# A nanobody against the anti-sigma F factor antagonist

Our target is the anti-sigma F factor antagonist of Bacillota: MTPEIEVLDSTLVARLQGELDMKVTDSMRSALDQALDTSGAKHLLFDLRQVSFIDSSGLGVILGRYRRIVDKGGRLGFVNVEPPVRRVLELSGVLRISTEFQDEHQAVAELARGGLA

Our starting nanobody is: QVQLQESGGGLVQAGGSLRLSCAASGSLSDIMRIDWDRQAPGKQRELVATITRRGYTKYADSVKGRFTISRDNAKNTVYLQMNSLKPEDTAVYYCNALVFDEDNDFDLYWGQGTQVTVSS

Folding the sequences together gives this model.
Amino acid sequence: MTPEIEVLDSTLVARLQGELDMKVTDSMRSALDQALDTSGAKHLLFDLRQVSFIDSSGLGVILGRYRRIVDKGGRLGFVNVEPPVRRVLELSGVLRISTEFQDEHQAVAELARGGLA
Amino acid sequence: QVQLQESGGGLVQAGGSLRLSCAASGSLSDIMRIDWDRQAPGKQRELVATITRRGYTKYADSVKGRFTISRDNAKNTVYLQMNSLKPEDTAVYYCNALVFDEDNDFDLYWGQGTQVTVSS
Repeated sequence: MTPEIEVLDSTLVARLQGELDMKVTDSMRSALDQALDTSGAKHLLFDLRQVSFIDSSGLGVILGRYRRIVDKGGRLGFVNVEPPVRRVLELSGVLRISTEFQDEHQAVAELARGGLA
Repeated sequence: QVQLQESGGGLVQAGGSLRLSCAASGSLSDIMRIDWDRQAPGKQRELVATITRRGYTKYADSVKGRFTISRDNAKNTVYLQMNSLKPEDTAVYYCNALVFDEDNDFDLYWGQGTQVTVSS
């Protein structure tokens, strides 16, 4: 899998597709790390519109990238989450440390404002 | 596993000050972020202040200029200095810690809370 990655207002927007499992973790990790290294983005936004499945290995890649930004006050966001995938995010506790937005435009605008401080 | 213990709450007159402490078991260098949240009766829990391992801080608009979050790594303690207190600051204050393990799993640890009551 090759995620579509775009940086908007210091937010790295990653549009993922298919099943996020062990088969794609190496390529997903590499693409996201390279984009973070190159851009220095402060925030992470994942667009999951085309994601049909996610397991613990796919979540681990997302959380590993969040770990890279949290120290500098970076935030983790999600948009377009389908119900089966949302259930996994809820059960794993990820939604307690992240924010779900209505769409990419709203998410990028709100993340650019920073919220607290 | 991390244990958090809040202290420093109490009853104070409006305009007064309190300093809350959040003592962590183990090293603060292993904790990515510590937040202070508060919850008043009948209201939802709200984020008050954040400090990260690298020293990045954030504050809720309602407390900016009045509250200061800080950390003392030698004492493994995070502080919330609360000045110019108002009756609306009355709440139970909780600290929580975000920790990642080597496999990028995370845990959130919560203290049991300390009551702050500001009388008018």

The site is largely helical. The nanobody's CDR3 loop covers a hydrophobic patch including target Leu63, Tyr66, Val94 and Ile97, and hydrogen-bonds to target Arg67. CDR1 and CDR2 gather around target Val70 and Asp71, where a helix gives way to a loop.

Numbering runs sequentially along each chain, with no antibody scheme, and residues belong to the binder unless marked as the target's. All structures and binding changes here are computed rather than measured. Each step starts from the best design so far.

## The CDR loops and the helical face

Problem: Step 1 combines R33P and F106W. Arg33 in CDR1 hydrogen-bonds to target Tyr66 and touches target Val70, while Phe106 in CDR3 rests on target Leu63, Gly93, Val94 and Ile97. Say whether the pair raises predicted binding.

Solution: It doesn't; it lowers it sharply, and no reliable complex emerges. Proline may distort CDR1, or tryptophan may crowd the patch.

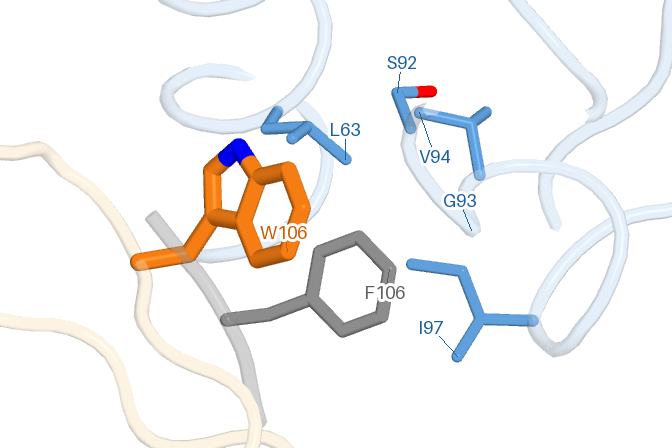
F106W, with the old side chain gray, the new one orange, and target residues including Leu63, Val94 and Ile97 blue. Dashes in these pictures mark polar contacts in a single prediction; some don't hold up in repeat predictions, and the text doesn't count them.

Problem: Step 2 makes L98W, enlarging a CDR3 leucine that lies against target Tyr66. Is this variant predicted to be tighter or looser than the best design so far?

Solution: Much looser, with no dependable binding geometry. Perhaps the indole ring needs more room than this position offers.

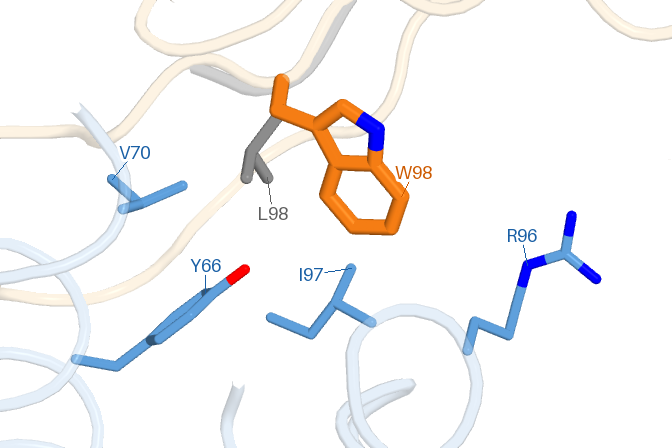
L98W laid onto the earlier design's pose, near target Tyr66, Val70 and Ile97.

Problem: Arg53 in CDR2 leans on target Asp71 and forms a salt bridge with it. Give a verdict on step 3, R53G: tighter, looser, or the same?

Solution: Looser, by prediction. Gly53 only grazes target Asp71, and the lost charge pairing probably outweighs a new contact between Leu98 and target Ile97.

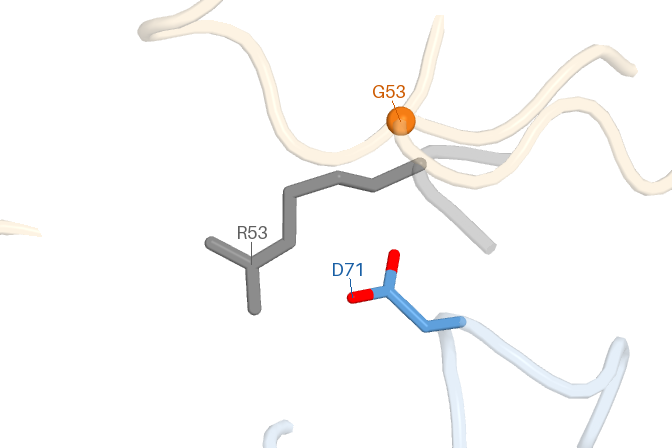
R53G beside target Asp71.

Problem: Step 4 pairs Y59R with F106V. Tyr59 in CDR2 just brushes target Leu116, and Phe106 covers the hydrophobic patch. Do these mutations raise predicted binding?

Solution: They don't; it falls steeply, and the nanobody's placement becomes uncertain. Valine may be too short for the patch, though the new arginine could also contribute.

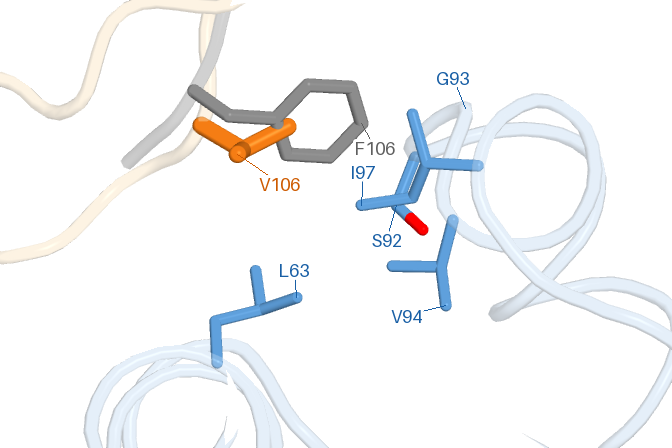
F106V facing target Leu63, Val94 and Ile97.

Problem: Step 5 joins K58F to F106Y. Lys58 in CDR2 hydrogen-bonds to the backbone of target Gly73 and touches target Leu116, while Phe106 sits on the patch. Is the variant tighter or looser?

Solution: Far looser in the model, with no trustworthy pose. Phenylalanine cannot make lysine's hydrogen bond, and tyrosine's hydroxyl may be costly to bury. Either could matter.

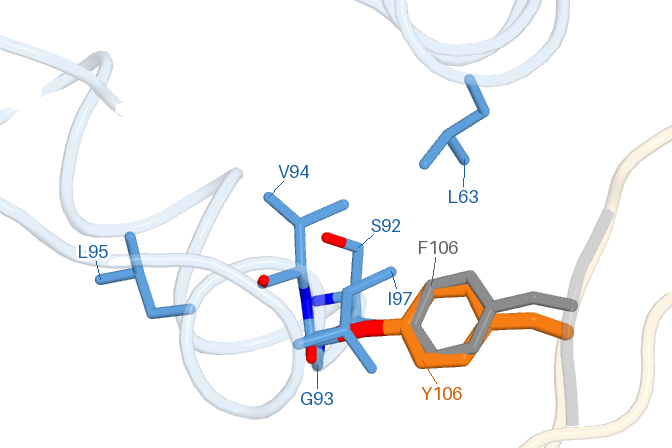
F106Y among target Leu63, Gly93, Val94 and Ile97.

## Along CDR2 and CDR3

Problem: Step 6 makes K58R and F106L, again replacing the lysine bonded to target Gly73 and the ring on the patch. Your verdict: tighter, looser, or the same?

Solution: About the same predicted binding, so neither is kept. Arg58 lies against target Arg75 and Leu116, while Leu106 retains only target Ile97. That isoleucine gains contacts with Leu98 and Arg33, which also bonds to its backbone, but loses Leu108. Gains and losses may be cancelling.

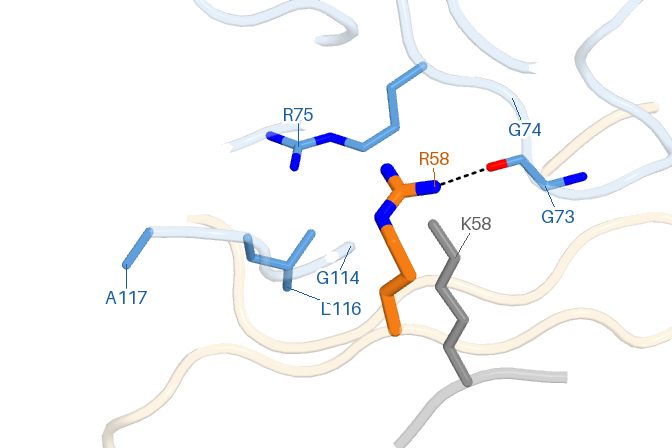
K58R near target Gly73, Arg75 and Leu116.

Problem: Step 7 makes D107S at a CDR3 position with no lasting target contact. Say whether it raises binding.

Solution: It doesn't; predicted binding is essentially flat, and Asp107 stays. Serine finds no steady partner either, suggesting that this charge matters little to the interface.

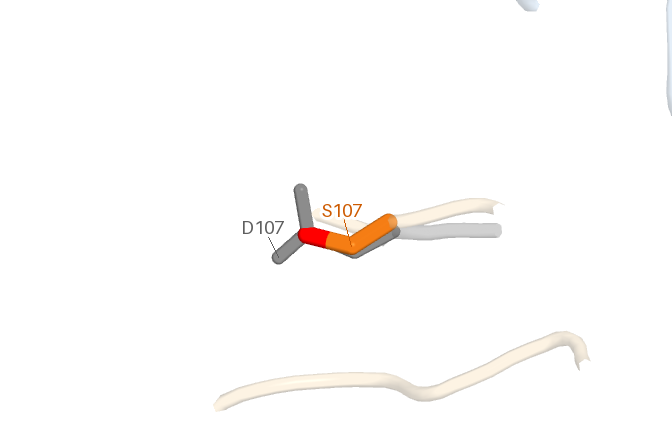
D107S, with no target residue close enough to draw.

Problem: Step 8 combines T57L and L98V. Thr57 in CDR2 has no steady partner on the target, whereas Leu98 meets target Tyr66. Tighter or looser than the best design so far?

Solution: Much looser, the model predicts, and it cannot settle on a complex. Valine may fall short of the tyrosine, or Leu57 may disturb CDR2.

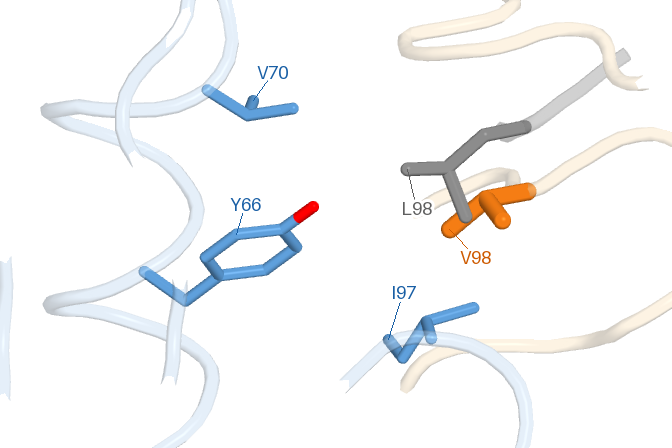
L98V near target Tyr66, Val70 and Ile97.

## The helix end and the loop beyond it

Problem: Step 9 makes M32F and D101T. Met32 in CDR1 touches target Val70 and Asp71, and Asp101 in CDR3 hydrogen-bonds through its backbone to target Arg67. Tighter, looser, or the same?

Solution: Far looser by prediction, with the pose in doubt. A rigid ring may fit poorly where methionine can bend, or threonine may reshape CDR3.

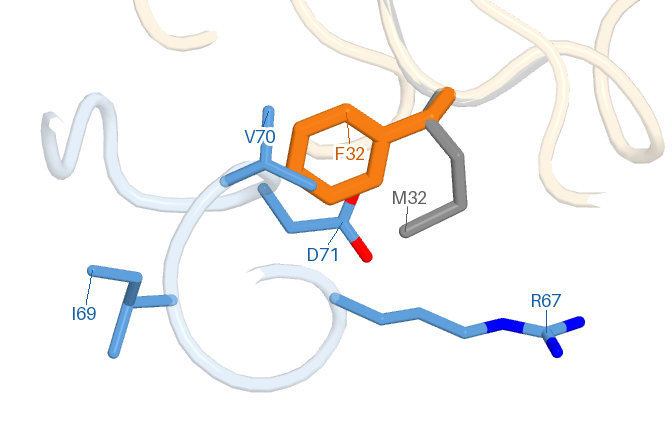
M32F laid onto the earlier design's pose, beside target Arg67, Val70 and Asp71.

Problem: Step 10 tries K58R alone, replacing the lysine that reaches target Gly73 and Leu116. Say whether it raises predicted binding.

Solution: It does, and this becomes the best design so far. Arg58 gives up the hydrogen bond but packs against target Arg75 and Leu116, while Leu98 picks up target Ile97. Two positive charges now sit close together, but flat guanidinium groups can stack, which may offset the repulsion. By comparison, F106L appears to have erased this benefit in step 6.

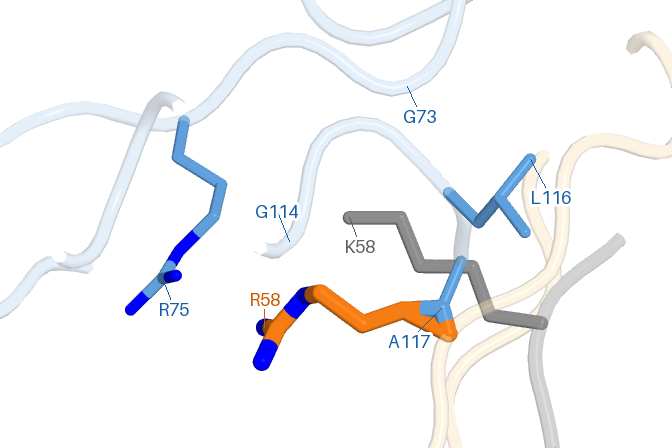
K58R with target Gly73, Arg75, Gly114 and Leu116.

Problem: Step 11 adds R33K and T52S. Arg33 bonds to target Tyr66 and touches target Val70. Thr52 in CDR2 contacts target Asp71 and hydrogen-bonds to its backbone. Is the variant tighter or looser?

Solution: Tighter in the model, and both mutations carry forward. Lys33 keeps only target Val70, Ser52 preserves threonine's contacts, and Leu98 loses target Ile97. Arg54 gains a backbone-to-backbone hydrogen bond with target Asp71. Smaller side chains may let CDR2 settle closer, but we cannot credit either mutation alone.

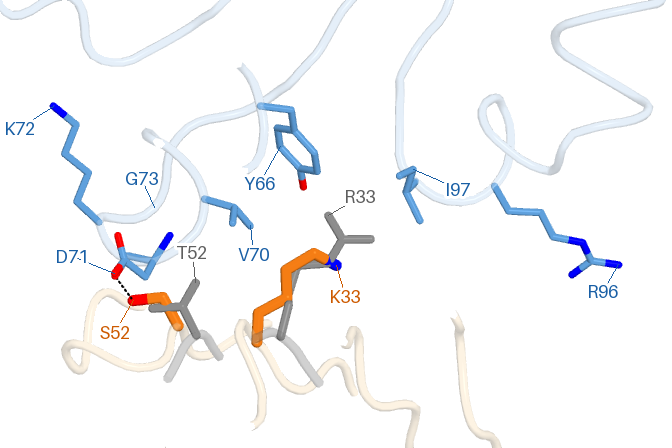
T52S and R33K around target Tyr66, Val70 and Asp71.

## The hydrophobic patch and CDR2

Problem: Step 12 pairs Y59H with F106V. Tyr59 skims target Gly115 and Leu116, and Phe106 still spans the patch. Give a verdict: tighter, looser, or the same?

Solution: Much looser, as computed. His59 grazes target Leu116. Val106 holds target Leu63 and Ile97 but loses target Gly93 and Val94. Asp101 also loses its bond to target Arg67, and Asn104 its contact with target Gly64. This suggests that the ring helps seat CDR3, although its effect is not isolated.

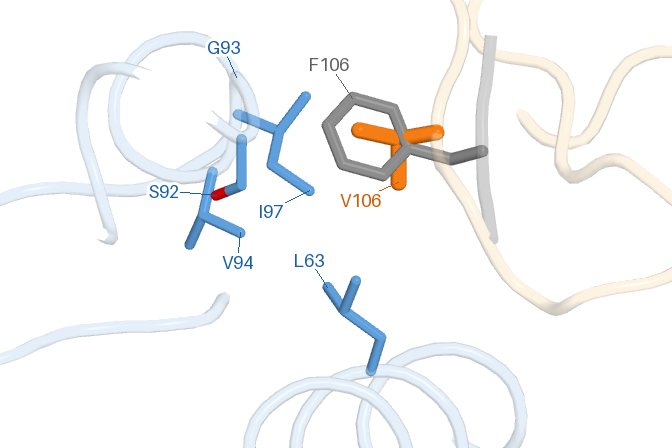
F106V opposite target Leu63, Gly93, Val94 and Ile97.

Problem: Step 13 makes R53N and L98K, changing a salt-bridge partner of target Asp71 and the leucine against target Tyr66. Does predicted binding rise?

Solution: It doesn't; it drops heavily, leaving no credible pose. Asparagine cannot form the salt bridge, and lysine may put a charge in hydrophobic surroundings.

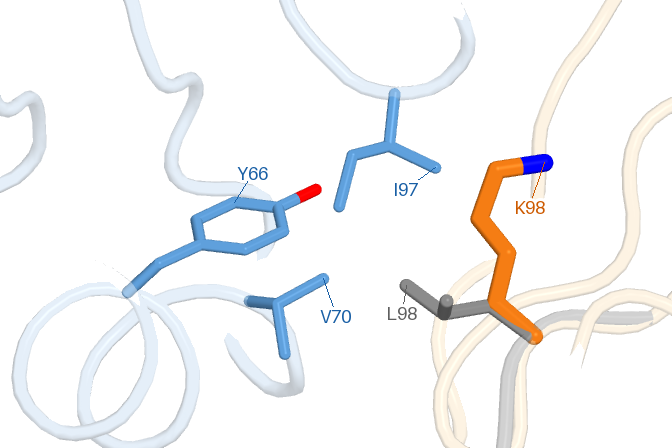
L98K laid onto the earlier design's pose, near target Tyr66, Val70 and Ile97.

Problem: Step 14 combines R54Y and F100W. Arg54 in CDR2 holds target Asp71 through packing, a backbone hydrogen bond and a salt bridge. Phe100 in CDR3 rests on target Tyr66 and Arg67. Tighter or looser than the best design so far?

Solution: Far looser by prediction, without a reliable arrangement to inspect. Losing the charge and enlarging the ring are both plausible causes.

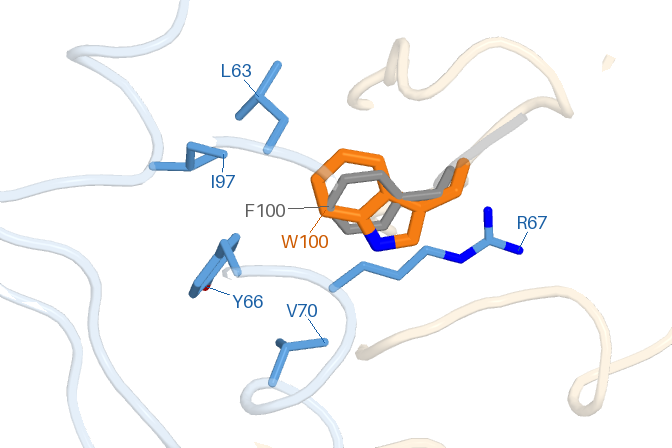
F100W beside target Leu63, Tyr66, Arg67 and Val70.

Problem: Step 15 makes F100Y and F106M, changing both the ring on target Tyr66 and Arg67 and the ring spanning the patch. Tighter, looser, or the same?

Solution: Much looser in the model, and the complex is ill-defined. The surface may not accommodate an added hydroxyl, or flexible methionine may be a poor substitute for a flat ring.

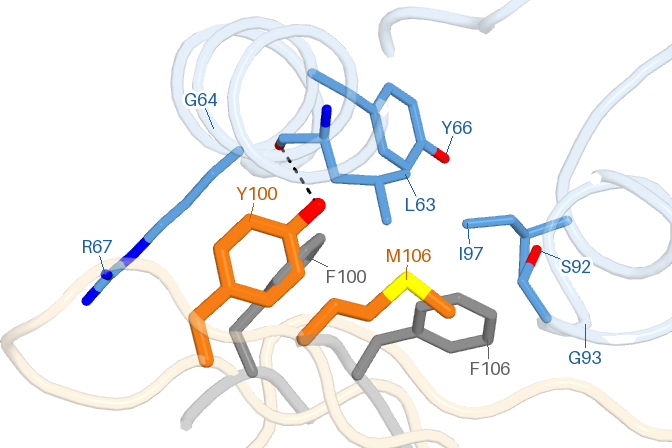
F106M and F100Y near target Leu63, Tyr66, Arg67 and Ile97.

## Around target Asp71 and Arg75

Problem: Step 16 pairs M32N with D107T. Met32 lies against target Val70 and Asp71, while Asp107 has no steady contact. Say whether the pair raises predicted binding.

Solution: It does, and both are kept. Asn32 still touches target Val70 and now hydrogen-bonds to target Asp71. Phe100 also reaches target Val70, while Thr107 stays unengaged. An amide donating to aspartate is a plausible explanation, though the two mutations are not tested separately.

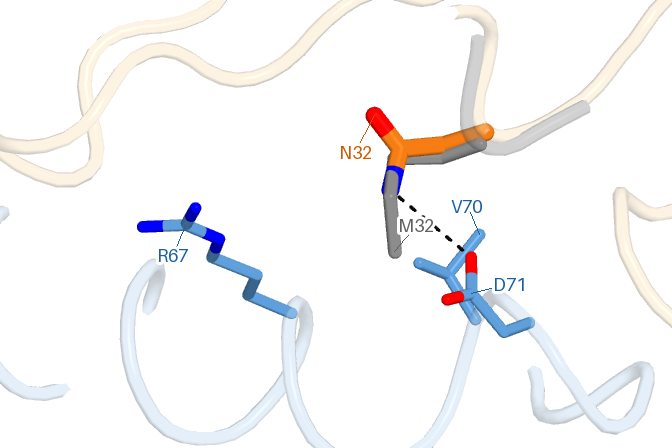
M32N next to target Arg67, Val70 and Asp71.

Problem: Arg58 now packs against target Arg75 and Gly114. Step 17 makes R58K. Is this variant tighter or looser than the best design so far?

Solution: Far looser, as modelled. Lys58 recovers the backbone bond to target Gly73, and Arg54 gains target Lys72, but the packing at position 58 disappears. That hydrogen bond apparently cannot replace what arginine supplies.

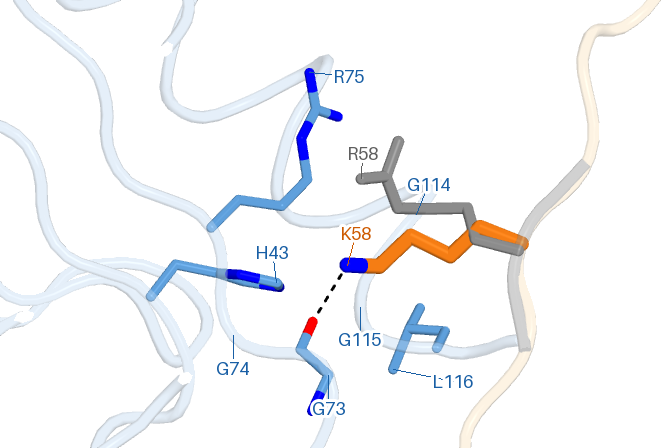
R58K near target Gly73, Arg75 and Gly114.

Problem: Step 18 makes R58Y, putting a neutral ring where arginine meets target Arg75 and Gly114. Your verdict: tighter, looser, or the same?

Solution: Much looser by prediction, so Arg58 stays. Tyr58 touches both residues without bringing like charges together, so the contacts do not explain the loss.

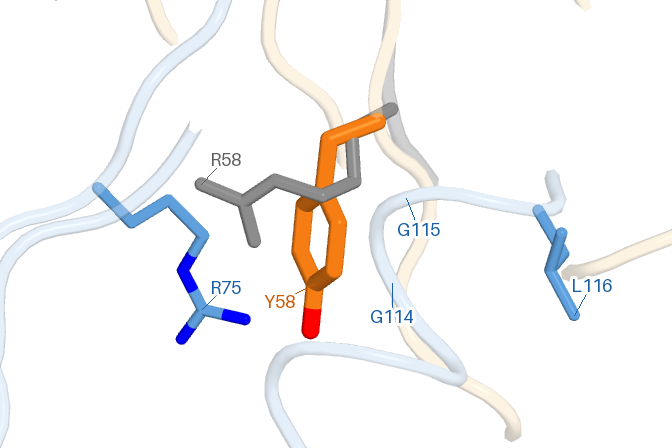
R58Y beside target Arg75 and Gly114.

## The whole interface

The best design overall carries M32N, R33K, T52S, K58R and D107T, and is predicted to bind far better than the start: QVQLQESGGGLVQAGGSLRLSCAASGSLSDINKIDWDRQAPGKQRELVATISRRGYTRYADSVKGRFTISRDNAKNTVYLQMNSLKPEDTAVYYCNALVFDEDNDFTLYWGQGTQVTVSS

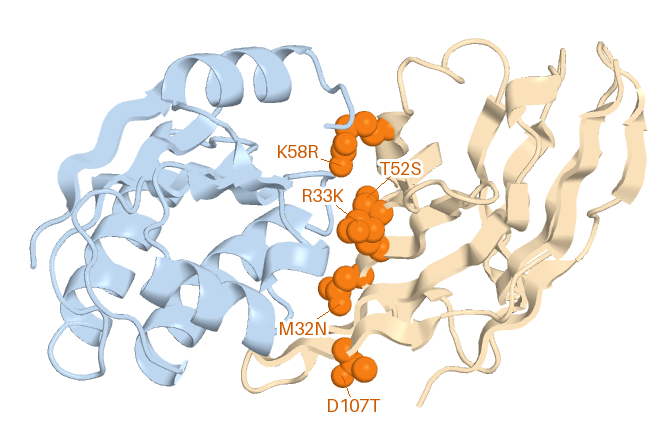
The final complex, with the target pale blue, the binder pale orange, and side chains that differ from the start as orange spheres.

What does this target want? On its hydrophobic face, the predictions favor Leu98, Phe100 and Phe106. No variant that alters them improves, and nearly all fare far worse, although only L98W is tested alone.

Around target Asp71, they favor positive charge and hydrogen bonding: Arg53 for the salt bridge, Asn32 and Ser52 as compact polar partners, and the backbone of Arg54, with Lys33 against neighboring target Val70. Beside target Arg75, they prefer arginine at position 58 to lysine or tyrosine, despite the like charges. Position 107 seems to tolerate small polar residues.

The predictions argue against removing the charge of Arg53, replacing Arg58, and resizing or adding polarity to the three hydrophobic CDR3 side chains.